# Editing a minibinder against a bacterial isomerase

Target sequence: MPQIRIEHSANLAGAFEPGQLALSIHRLCVEHAKATMDACKSRVINVGDVIVADGAAEGFTMHAEIGLLKGRTAEAKGALAEAVLARLAGAVEGKPGVNLSVEVRDMDTDTYRKQVSS

Starting binder, 92 residues: SLIIIIQIIQVERQIERLEQRAARLDKRDRRARRRLARVIRRTGDPNSPAAQRIRRRIQRLGNQLQRIFDQLEPDYEELRDLRAQLAAALAQ

Computed backbone of the complex, before any changes:
């Protein structure tokens, strides 16, 4: 861990470099959550169908979800969430009306498993 | 089952101790970061000697916190495994 998912509406494709955004979020996880860089893993997902509110206007969304193992304080997780939100805002700078959100959550230690395939 | 219960208690105490130490170090880390931001604003220089001293303190605190979290991960795994063993033993 951290396990990171970045979802964005298709109409934001090309507004940012996905790999660069993900790497910048990895650095924030090291800085704020004290993760190791080698443990950070991201997927960036281009979502074709996005509906905002009543669906009357074209919707622009970007959401980041960051899964951590428990043990970090609420203050550290809040600081991480704020820093990631600012990074998402930077990625879409110049595009008004983008709905941005971040959630930092503790993964369930009883069911989380990981390994590297051989 | 008594041996498993004793082991669970021991792992739970270790986890609590490490989590409490991490909370204390996190408070110090956050205070140091606020001080760094204040020093940079006052000097206009993110690389002043004062800022560099605070960055080194932040780095040391970060290293200690990383070691704690690296220890907590196997401790959480051990607790999970012990609880599963206890549940299996009590189902017999």
């Amino acid at each position: 861990m951290p396990q990171i998912r970045i979802e964005h509406s298709a109409n934001l494709a090309g507004a940012f470099e996905p790999g660069q955004l993900a790497l910048s979020i990895h650095r924030l996880c090291v800085e704020h959550a004290k993760a190791t860089m080698d443990a950070c893993k991201s997927r960036v997902i281009n979502v074709g169908d996005v509906i905002v509110a009543d669906g009357a206007a074209e919707g622009f969304t970007m959401h980041a979800e960051i899964g951590l193992l428990k043990g970090r304080t609420a203050e550290a997780k809040g600081a991480l969430a704020e820093a990631v939100l600012a990074r998402l805002a930077g990625a879409v700078e110049g595009k008004p009306g983008v709905n941005l959100s971040v959630e930092v959550r503790d993964m369930d230690t009883d069911t989380y498993r990981k390994q590297v395939s051989s | 089952s008594l041996i498993i219960i004793i082991q669970i208690i021991q792992v739970e105490r270790q986890i609590e101790r490490l989590e409490q130490r991490a909370a204390r170090l996190d408070k110090r880390d956050r205070r140091a970061r606020r001080r760094l931001a204040r020093v940079i604003r006052r000097t206009g220089d993110p690389n002043s000697p004062a800022a560099q001293r605070i960055r080194r303190r932040i780095q040391r605190l970060g290293n200690q916190l990383q070691r704690i979290f690296d220890q907590l991960e196997p401790d959480y795994e051990e607790l999970r495994d012990l609880r599963a063993q206890l549940a299996a033993a009590l189902a017999q």

The site on the isomerase combines helical residues (Glu31, Ala33, Glu75, Ala76, Ala79) with loop residues (Lys34 to Thr36, Leu69 to Thr73, Thr109, Asp110, Tyr112 to Lys114). The binder meets it with two helices. The first presents Asp26, Asp29, Arg30 and Arg33, and the second Leu65, Gln66, Phe69, Glu73, Tyr76 and Arg80.

All structures and changes in binding here are computed predictions, unconfirmed by measurement. Each step edits the best binder so far, called the parent. Residues belong to the binder unless marked as the target's.

## Step 1: F69Y and R80K

Problem: What follows from two conservative edits on the second helix, F69Y and R80K?

Solution: The pair is predicted to destabilize the complex. Phe69 packs against target Lys34, Gly71 and Arg72, and tyrosine loses the Gly71 contact. Lys80, like arginine, rests on target Asp110 and Arg113, close to the latter's positive charge. These small differences do not reveal which edit is responsible.

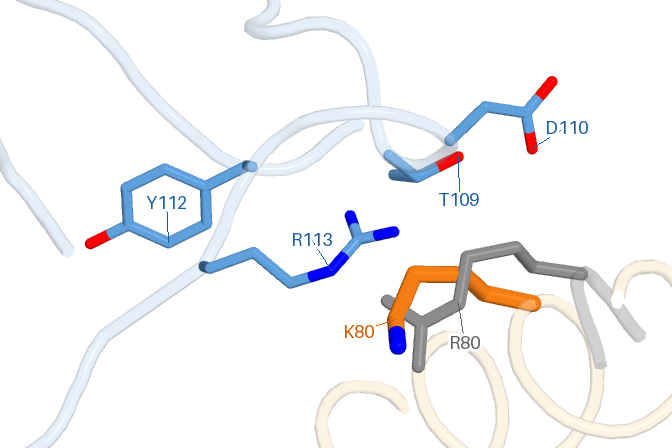
R80K near target Asp110 and Arg113, with the old side chain gray, the new one orange and target residues blue. Only one of the repeated predictions is pictured each time, with dashes for its possible hydrogen bonds; the discussion ignores those that don't recur across predictions.

## Step 2: D26L and F69L

Problem: How does the binder fare with a leucine on each helix, D26L and F69L?

Solution: The edits are predicted to be very harmful, leaving no reliable binding arrangement. Leucine cannot reproduce the side-chain hydrogen bonding of Asp26, whose partner is target Thr73, and it offers less flat surface than Phe69. Either loss could matter.

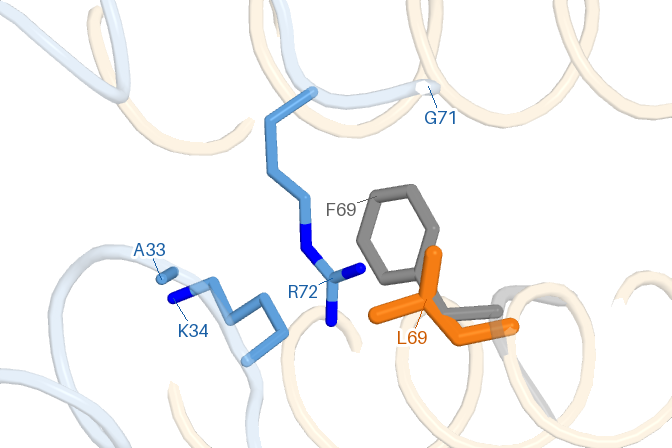
F69L laid onto the parent's pose, near target Lys34, Gly71 and Arg72.

## Step 3: L65Q, Q66L and F69Q

Problem: What happens when L65Q, Q66L and F69Q rearrange polar and nonpolar groups on the second helix?

Solution: Strong destabilization is predicted, and the binder's position becomes uncertain. In the parent, all three residues pack around target Lys34, and Gln66 hydrogen-bonds to the backbone of target Ala35. The edits probably disrupt this cover for the lysine's hydrocarbon stem.

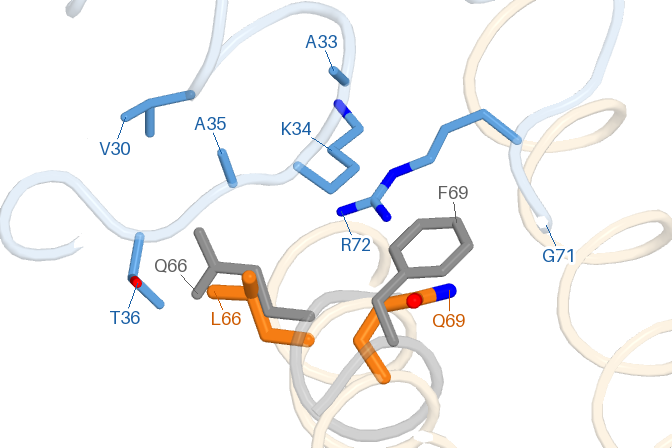
F69Q and Q66L laid onto the parent's pose, near target Lys34, Ala35 and Gly71.

## Step 4: E73D, Y76Q and R80K

Problem: What is the effect of three smaller side chains, E73D, Y76Q and R80K?

Solution: They are predicted to destabilize the complex severely, and no dependable pose emerges. Glu73 packs on target Leu69 and forms a salt bridge with target Lys114. Tyr76 lies against target Lys70 and Thr109 and hydrogen-bonds to the Lys70 backbone. The replacements may lack the reach for these contacts.

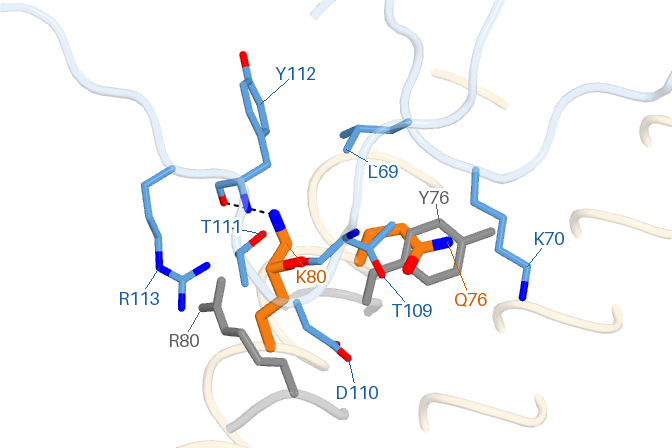
R80K and Y76Q near target Lys70, Thr109, Asp110 and Arg113.

## Step 5: D29N and R30K

Problem: How does the first helix respond to D29N and R30K?

Solution: The pair is predicted to be highly harmful, and the binder cannot be placed with confidence. Neutral asparagine cannot keep Asp29's salt bridge to target Lys34. Arg30 packs on target Glu75 and hydrogen-bonds to its backbone, which lysine may mimic poorly despite its matching charge.

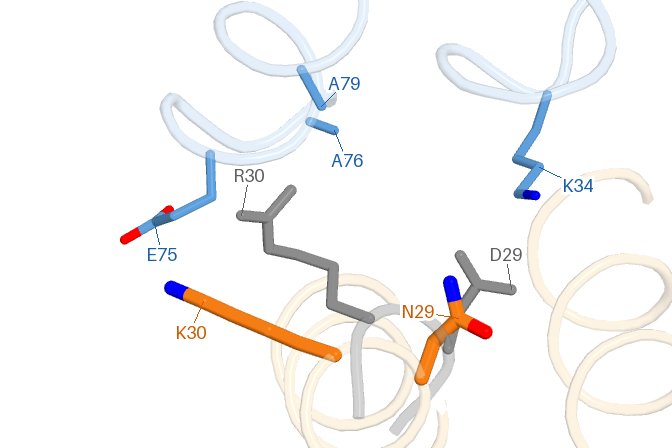
R30K and D29N near target Lys34 and Glu75.

## Step 6: D29E and R33K

Problem: What do the charge-preserving edits D29E and R33K do on the first helix?

Solution: They are predicted to stabilize the complex and are carried forward. Glu29 keeps the salt bridge to target Lys34. Lys33 stays near that positive charge but, in this model, loses Arg33's contacts with target Glu31 and His32. Elsewhere, Gln66 gains packing on target Thr36, while Tyr76 loses its hydrogen bond. With so many losses, the contacts do not explain the improvement.

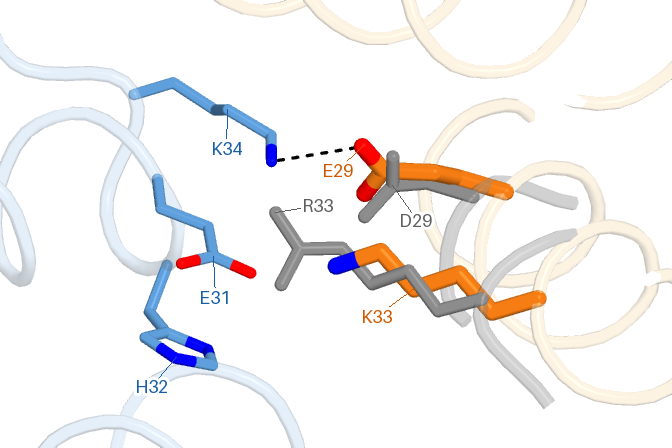
R33K and D29E near target Glu31, His32 and Lys34.

## Step 7: F69Y and E78Q

Problem: How does F69Y behave alongside E78Q, which removes a charge from the second helix?

Solution: The combination is predicted to be harmless but no real gain, so the parent stays. Tyr69 packs on target Lys34 and Arg72, again without Gly71. Position 78 has no lasting target contact with either side chain.

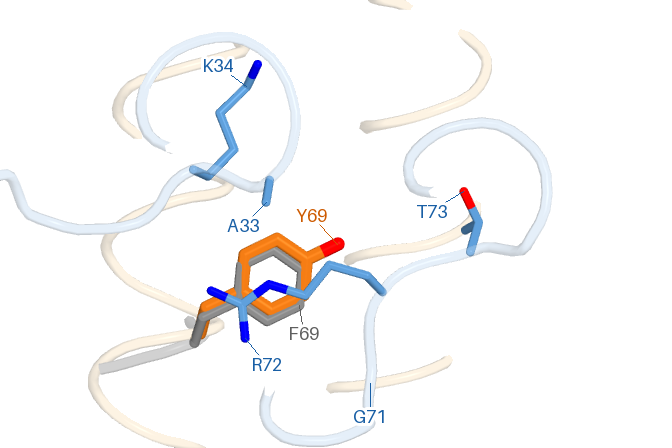
F69Y near target Lys34, Gly71 and Arg72.

## Step 8: F69Y and R83K

Problem: What if F69Y is paired with R83K, farther along the same helix?

Solution: Predicted stability is essentially unchanged, and neither edit is kept. Tyr69 packs as in step 7, and neither Arg83 nor Lys83 steadily touches the target. Tyrosine's apparent tolerance casts suspicion on R80K in step 1, although that step had a different parent.

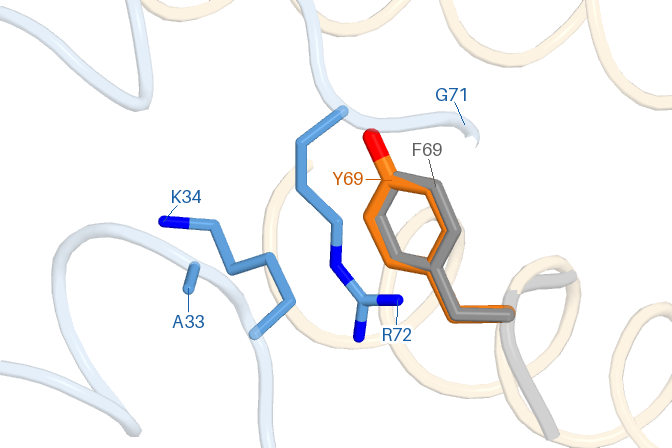
F69Y beside target Ala33, Lys34, Gly71 and Arg72.

## Step 9: F69S and E73N

Problem: What comes of the small, neutral replacements F69S and E73N?

Solution: A large destabilization is predicted, with no trustworthy pose. Serine removes the ring that lies against target Lys34, Gly71 and Arg72, while asparagine removes the charge that pairs with target Lys114. Both losses plausibly contribute.

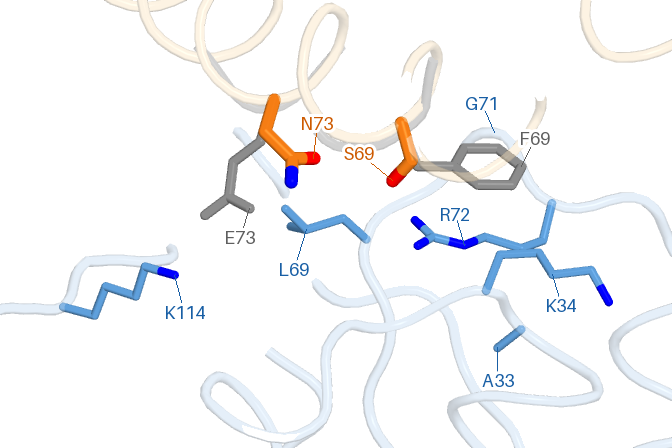
F69S and E73N laid onto the parent's pose, near target Lys34, Arg72 and Lys114.

## Step 10: D26E, L65F and F69P

Problem: How do D26E, L65F and F69P act together across the two helices?

Solution: They are predicted to be very harmful, and the docking becomes unreliable. Proline removes Phe69's aromatic surface and tends to distort helices, making it a likely culprit. However, the longer Glu26 could also upset the hydrogen bond to target Thr73, and Phe65 could crowd target Lys34.

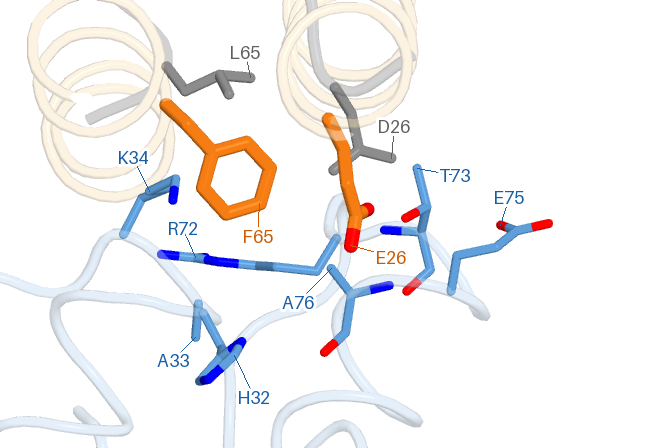
D26E and L65F laid onto the parent's pose, near target Lys34, Thr73 and Glu75.

## Step 11: F69Y, E78Q and L79H

Problem: What results when L79H joins F69Y and E78Q on the second helix?

Solution: The trio is predicted to be helpful and enters the parent. Tyr69 packs on target Lys34 and Arg72, and neither Gln78 nor His79 holds a target contact. The unedited Arg83, however, gains a salt bridge to target Asp110. Only L79H separates this variant from step 7, so it appears to supply the benefit in this setting, perhaps by indirectly repositioning Arg83.

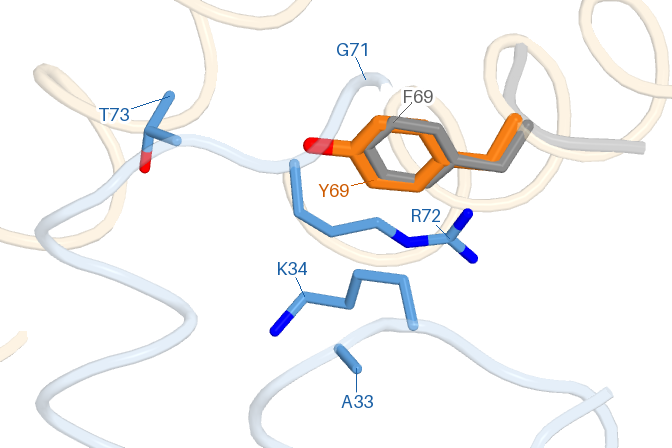
F69Y near target Lys34, Gly71, Arg72 and Thr73.

## Step 12: E19I and Q66E

Problem: What is the effect of removing an acid from the first helix, E19I, and adding one to the second, Q66E?

Solution: These edits are predicted to stabilize the complex, and both are kept. Glu19 only grazes target Gly71, whereas Ile19 packs against it, and a nonpolar group may suit the backbone that glycine leaves exposed. Glu66 gives up Gln66's packing on target Lys34 and Thr36 and its hydrogen bond to the target Ala35 backbone, merely brushing all three. The contacts point toward Ile19, but neither edit is tested alone.

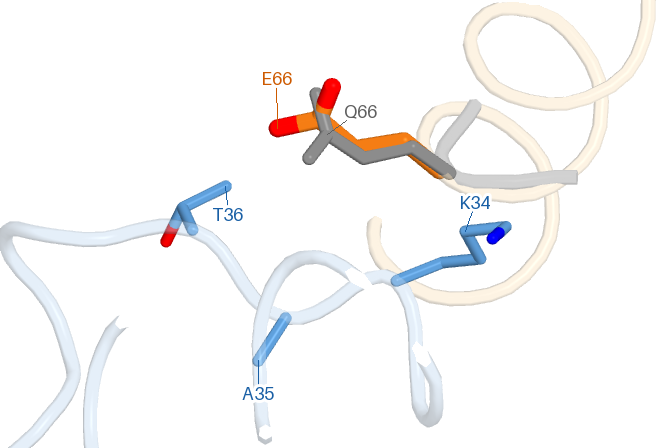
Q66E near target Lys34, Ala35 and Thr36.

## Step 13: E66W and Y76S

Problem: What happens when E66W adds a ring to the second helix and Y76S removes one?

Solution: The exchange is predicted to be harmful. Trp66 gains packing on target Lys34 and a hydrogen bond to target Thr36. Ser76 only skims target Thr109, whereas this parent's Tyr76 packs on it and on target Lys70, and again hydrogen-bonds to the Lys70 backbone. That loss seems to outweigh the new contacts.

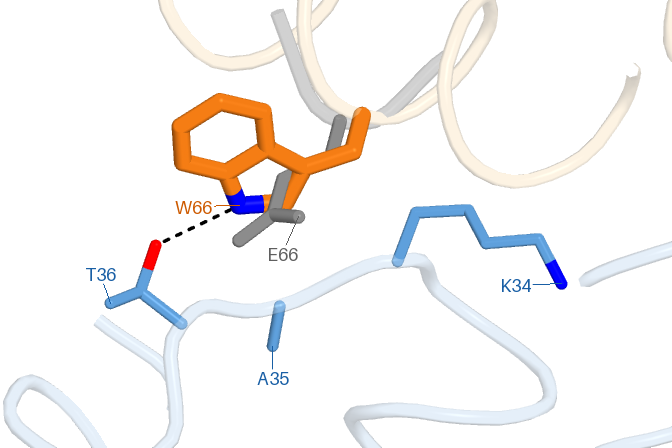
E66W near target Lys34, Ala35 and Thr36.

## Step 14: S1G and R67Q

Problem: What do S1G, at the start of the chain, and R67Q, on the second helix, do?

Solution: They are predicted to be harmless, with no clear benefit, and the parent stands. Neither position engages the target steadily before or after, which fits the neutral result.

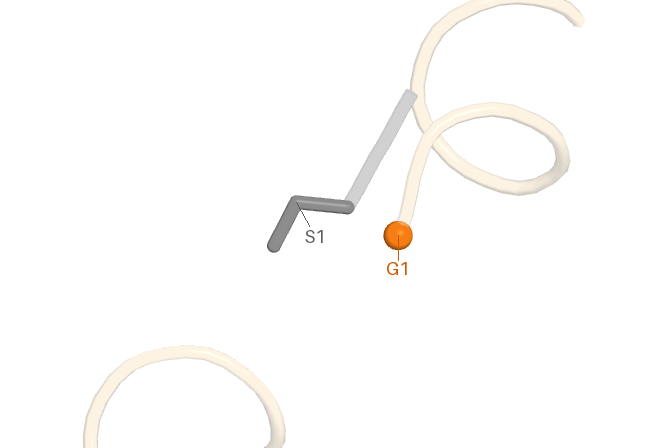
S1G, with no target residue close enough to draw.

## Step 15: L72A and E73D

Problem: How does the design respond to shortening two neighbors with L72A and E73D?

Solution: The edits are predicted to destabilize the complex greatly. Asp73 keeps its charge but loses the salt bridge to target Lys114 and scarcely reaches target Leu69. Ala72 loses leucine's faint contact with target Lys70. Length at position 73 probably matters, though Leu72 may also support the binder's own fold.

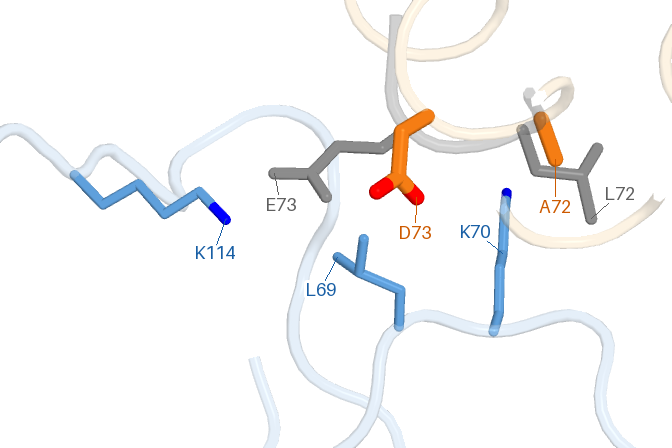
E73D and L72A near target Leu69, Lys70 and Lys114.

## Step 16: R80Y and R83H

Problem: What follows when rings replace two arginines on the second helix, R80Y and R83H?

Solution: The prediction is that they destabilize the complex. Tyr80 still packs on target Asp110 and Arg113 and removes the like-charge pairing with Arg113. His83, however, loses the salt bridge to target Asp110. That acid may prefer positive neighbors, even at some cost in repulsion.

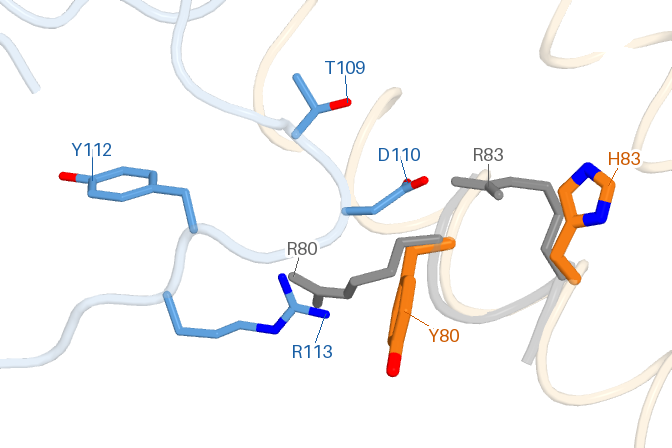
R80Y and R83H near target Asp110 and Arg113.

## Step 17: L65E, Y69W and R80H

Problem: What is the combined effect of L65E, Y69W and R80H along the second helix?

Solution: Together they are predicted to be harmful. Glu65 still packs on target Lys34, now joined by Glu66. Trp69 leaves that lysine, keeping target Arg72 and adding target Lys70 and Gly71. His80 packs on and hydrogen-bonds to target Arg113 but loses target Asp110. Asp26 also stops packing on target Thr73, as does Glu73 on target Leu69, suggesting that the whole interface shifts.

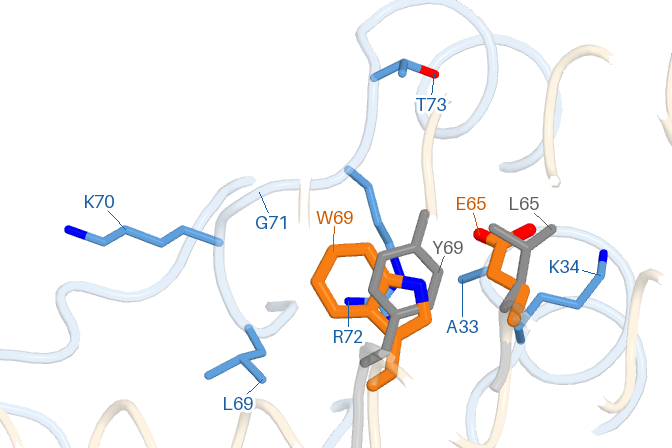
Y69W and L65E near target Lys34, Lys70, Gly71 and Arg72.

## Step 18: G62Y, Y69D and E73Y

Problem: What happens when G62Y, Y69D and E73Y redistribute rings and charge on the second helix?

Solution: Severe destabilization is predicted, and the binding mode is unresolved. Asp69 could complement target Lys34 and Arg72 in charge but lacks a ring to pack on them. Tyr73 cannot form the salt bridge to target Lys114, and Tyr62 adds bulk where glycine just meets target Lys34. Any of these could contribute.

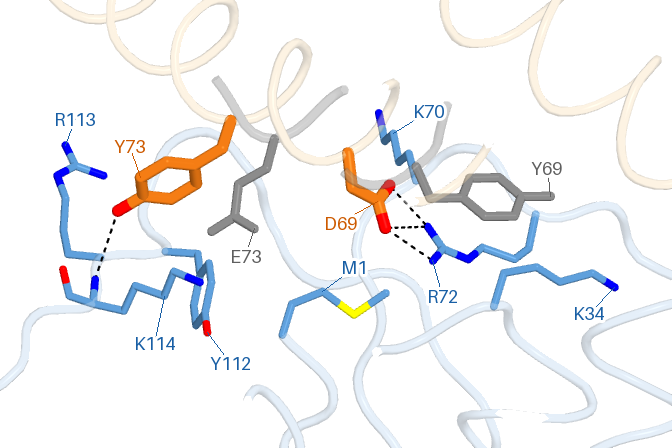
Y69D and E73Y near target Lys34, Arg72 and Lys114.

## Step 19: K33A, G62I and E73S

Problem: How does the binder fare with K33A on the first helix and G62I and E73S on the second?

Solution: This set is predicted to be very harmful, yielding no convincing placement. In this parent, Lys33 forms a salt bridge with target Glu31, and Glu73 another with target Lys114. Alanine and serine can make neither, and Ile62 may crowd target Lys34.

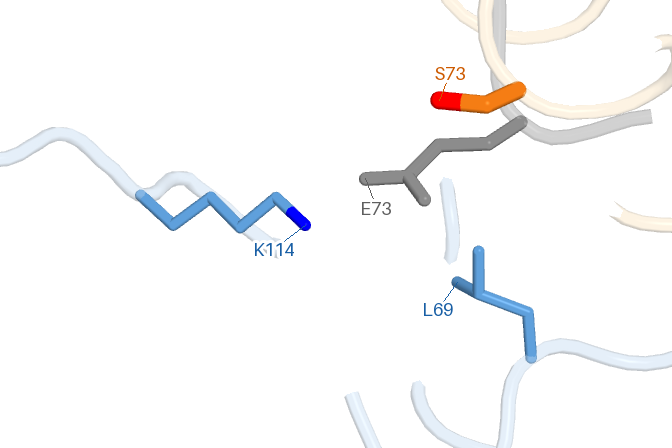
E73S laid onto the parent's pose, near target Leu69 and Lys114.

## The resulting design

The best design comes from step 12 and carries E19I, D29E, R33K, Q66E, F69Y, E78Q and L79H. Its interface is modelled with confidence, and it is predicted to form a far more stable complex than the starting binder.

Final sequence: SLIIIIQIIQVERQIERLIQRAARLDKRERRAKRRLARVIRRTGDPNSPAAQRIRRRIQRLGNQLERIYDQLEPDYEQHRDLRAQLAAALAQ

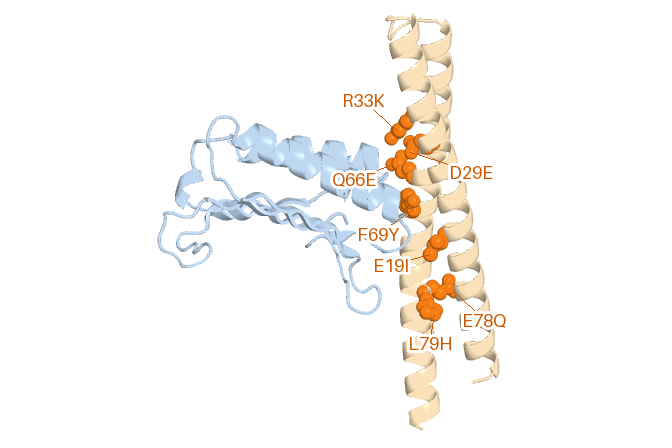
The whole final complex, with the target pale blue, the binder pale orange and side chains that differ from the start as orange spheres.

## What this target wants

Because edits come in groups, these preferences are mostly inferences. On the second helix, the predictions favor phenylalanine or tyrosine at 69, against target Lys34 and Arg72, with Leu65 also covering that lysine. They favor glutamate at 73, long enough to reach target Leu69 and Lys114, and tyrosine at 76 against target Lys70 and Thr109. Arginines at 80 and 83 suit target Asp110, with His79 apparently helping indirectly.

On the first helix, they favor nonpolar Ile19 against target Gly71, Asp26 for target Thr73, an acid at 29 for target Lys34, Arg30 for target Glu75 and a basic residue at 33 near target Glu31.

The predictions argue against removing the ring at 69 or 76, shortening or neutralizing Glu73, replacing Arg80 and perhaps adding bulk at 62. Even a replacement of the same charge needs the reach to meet its partner.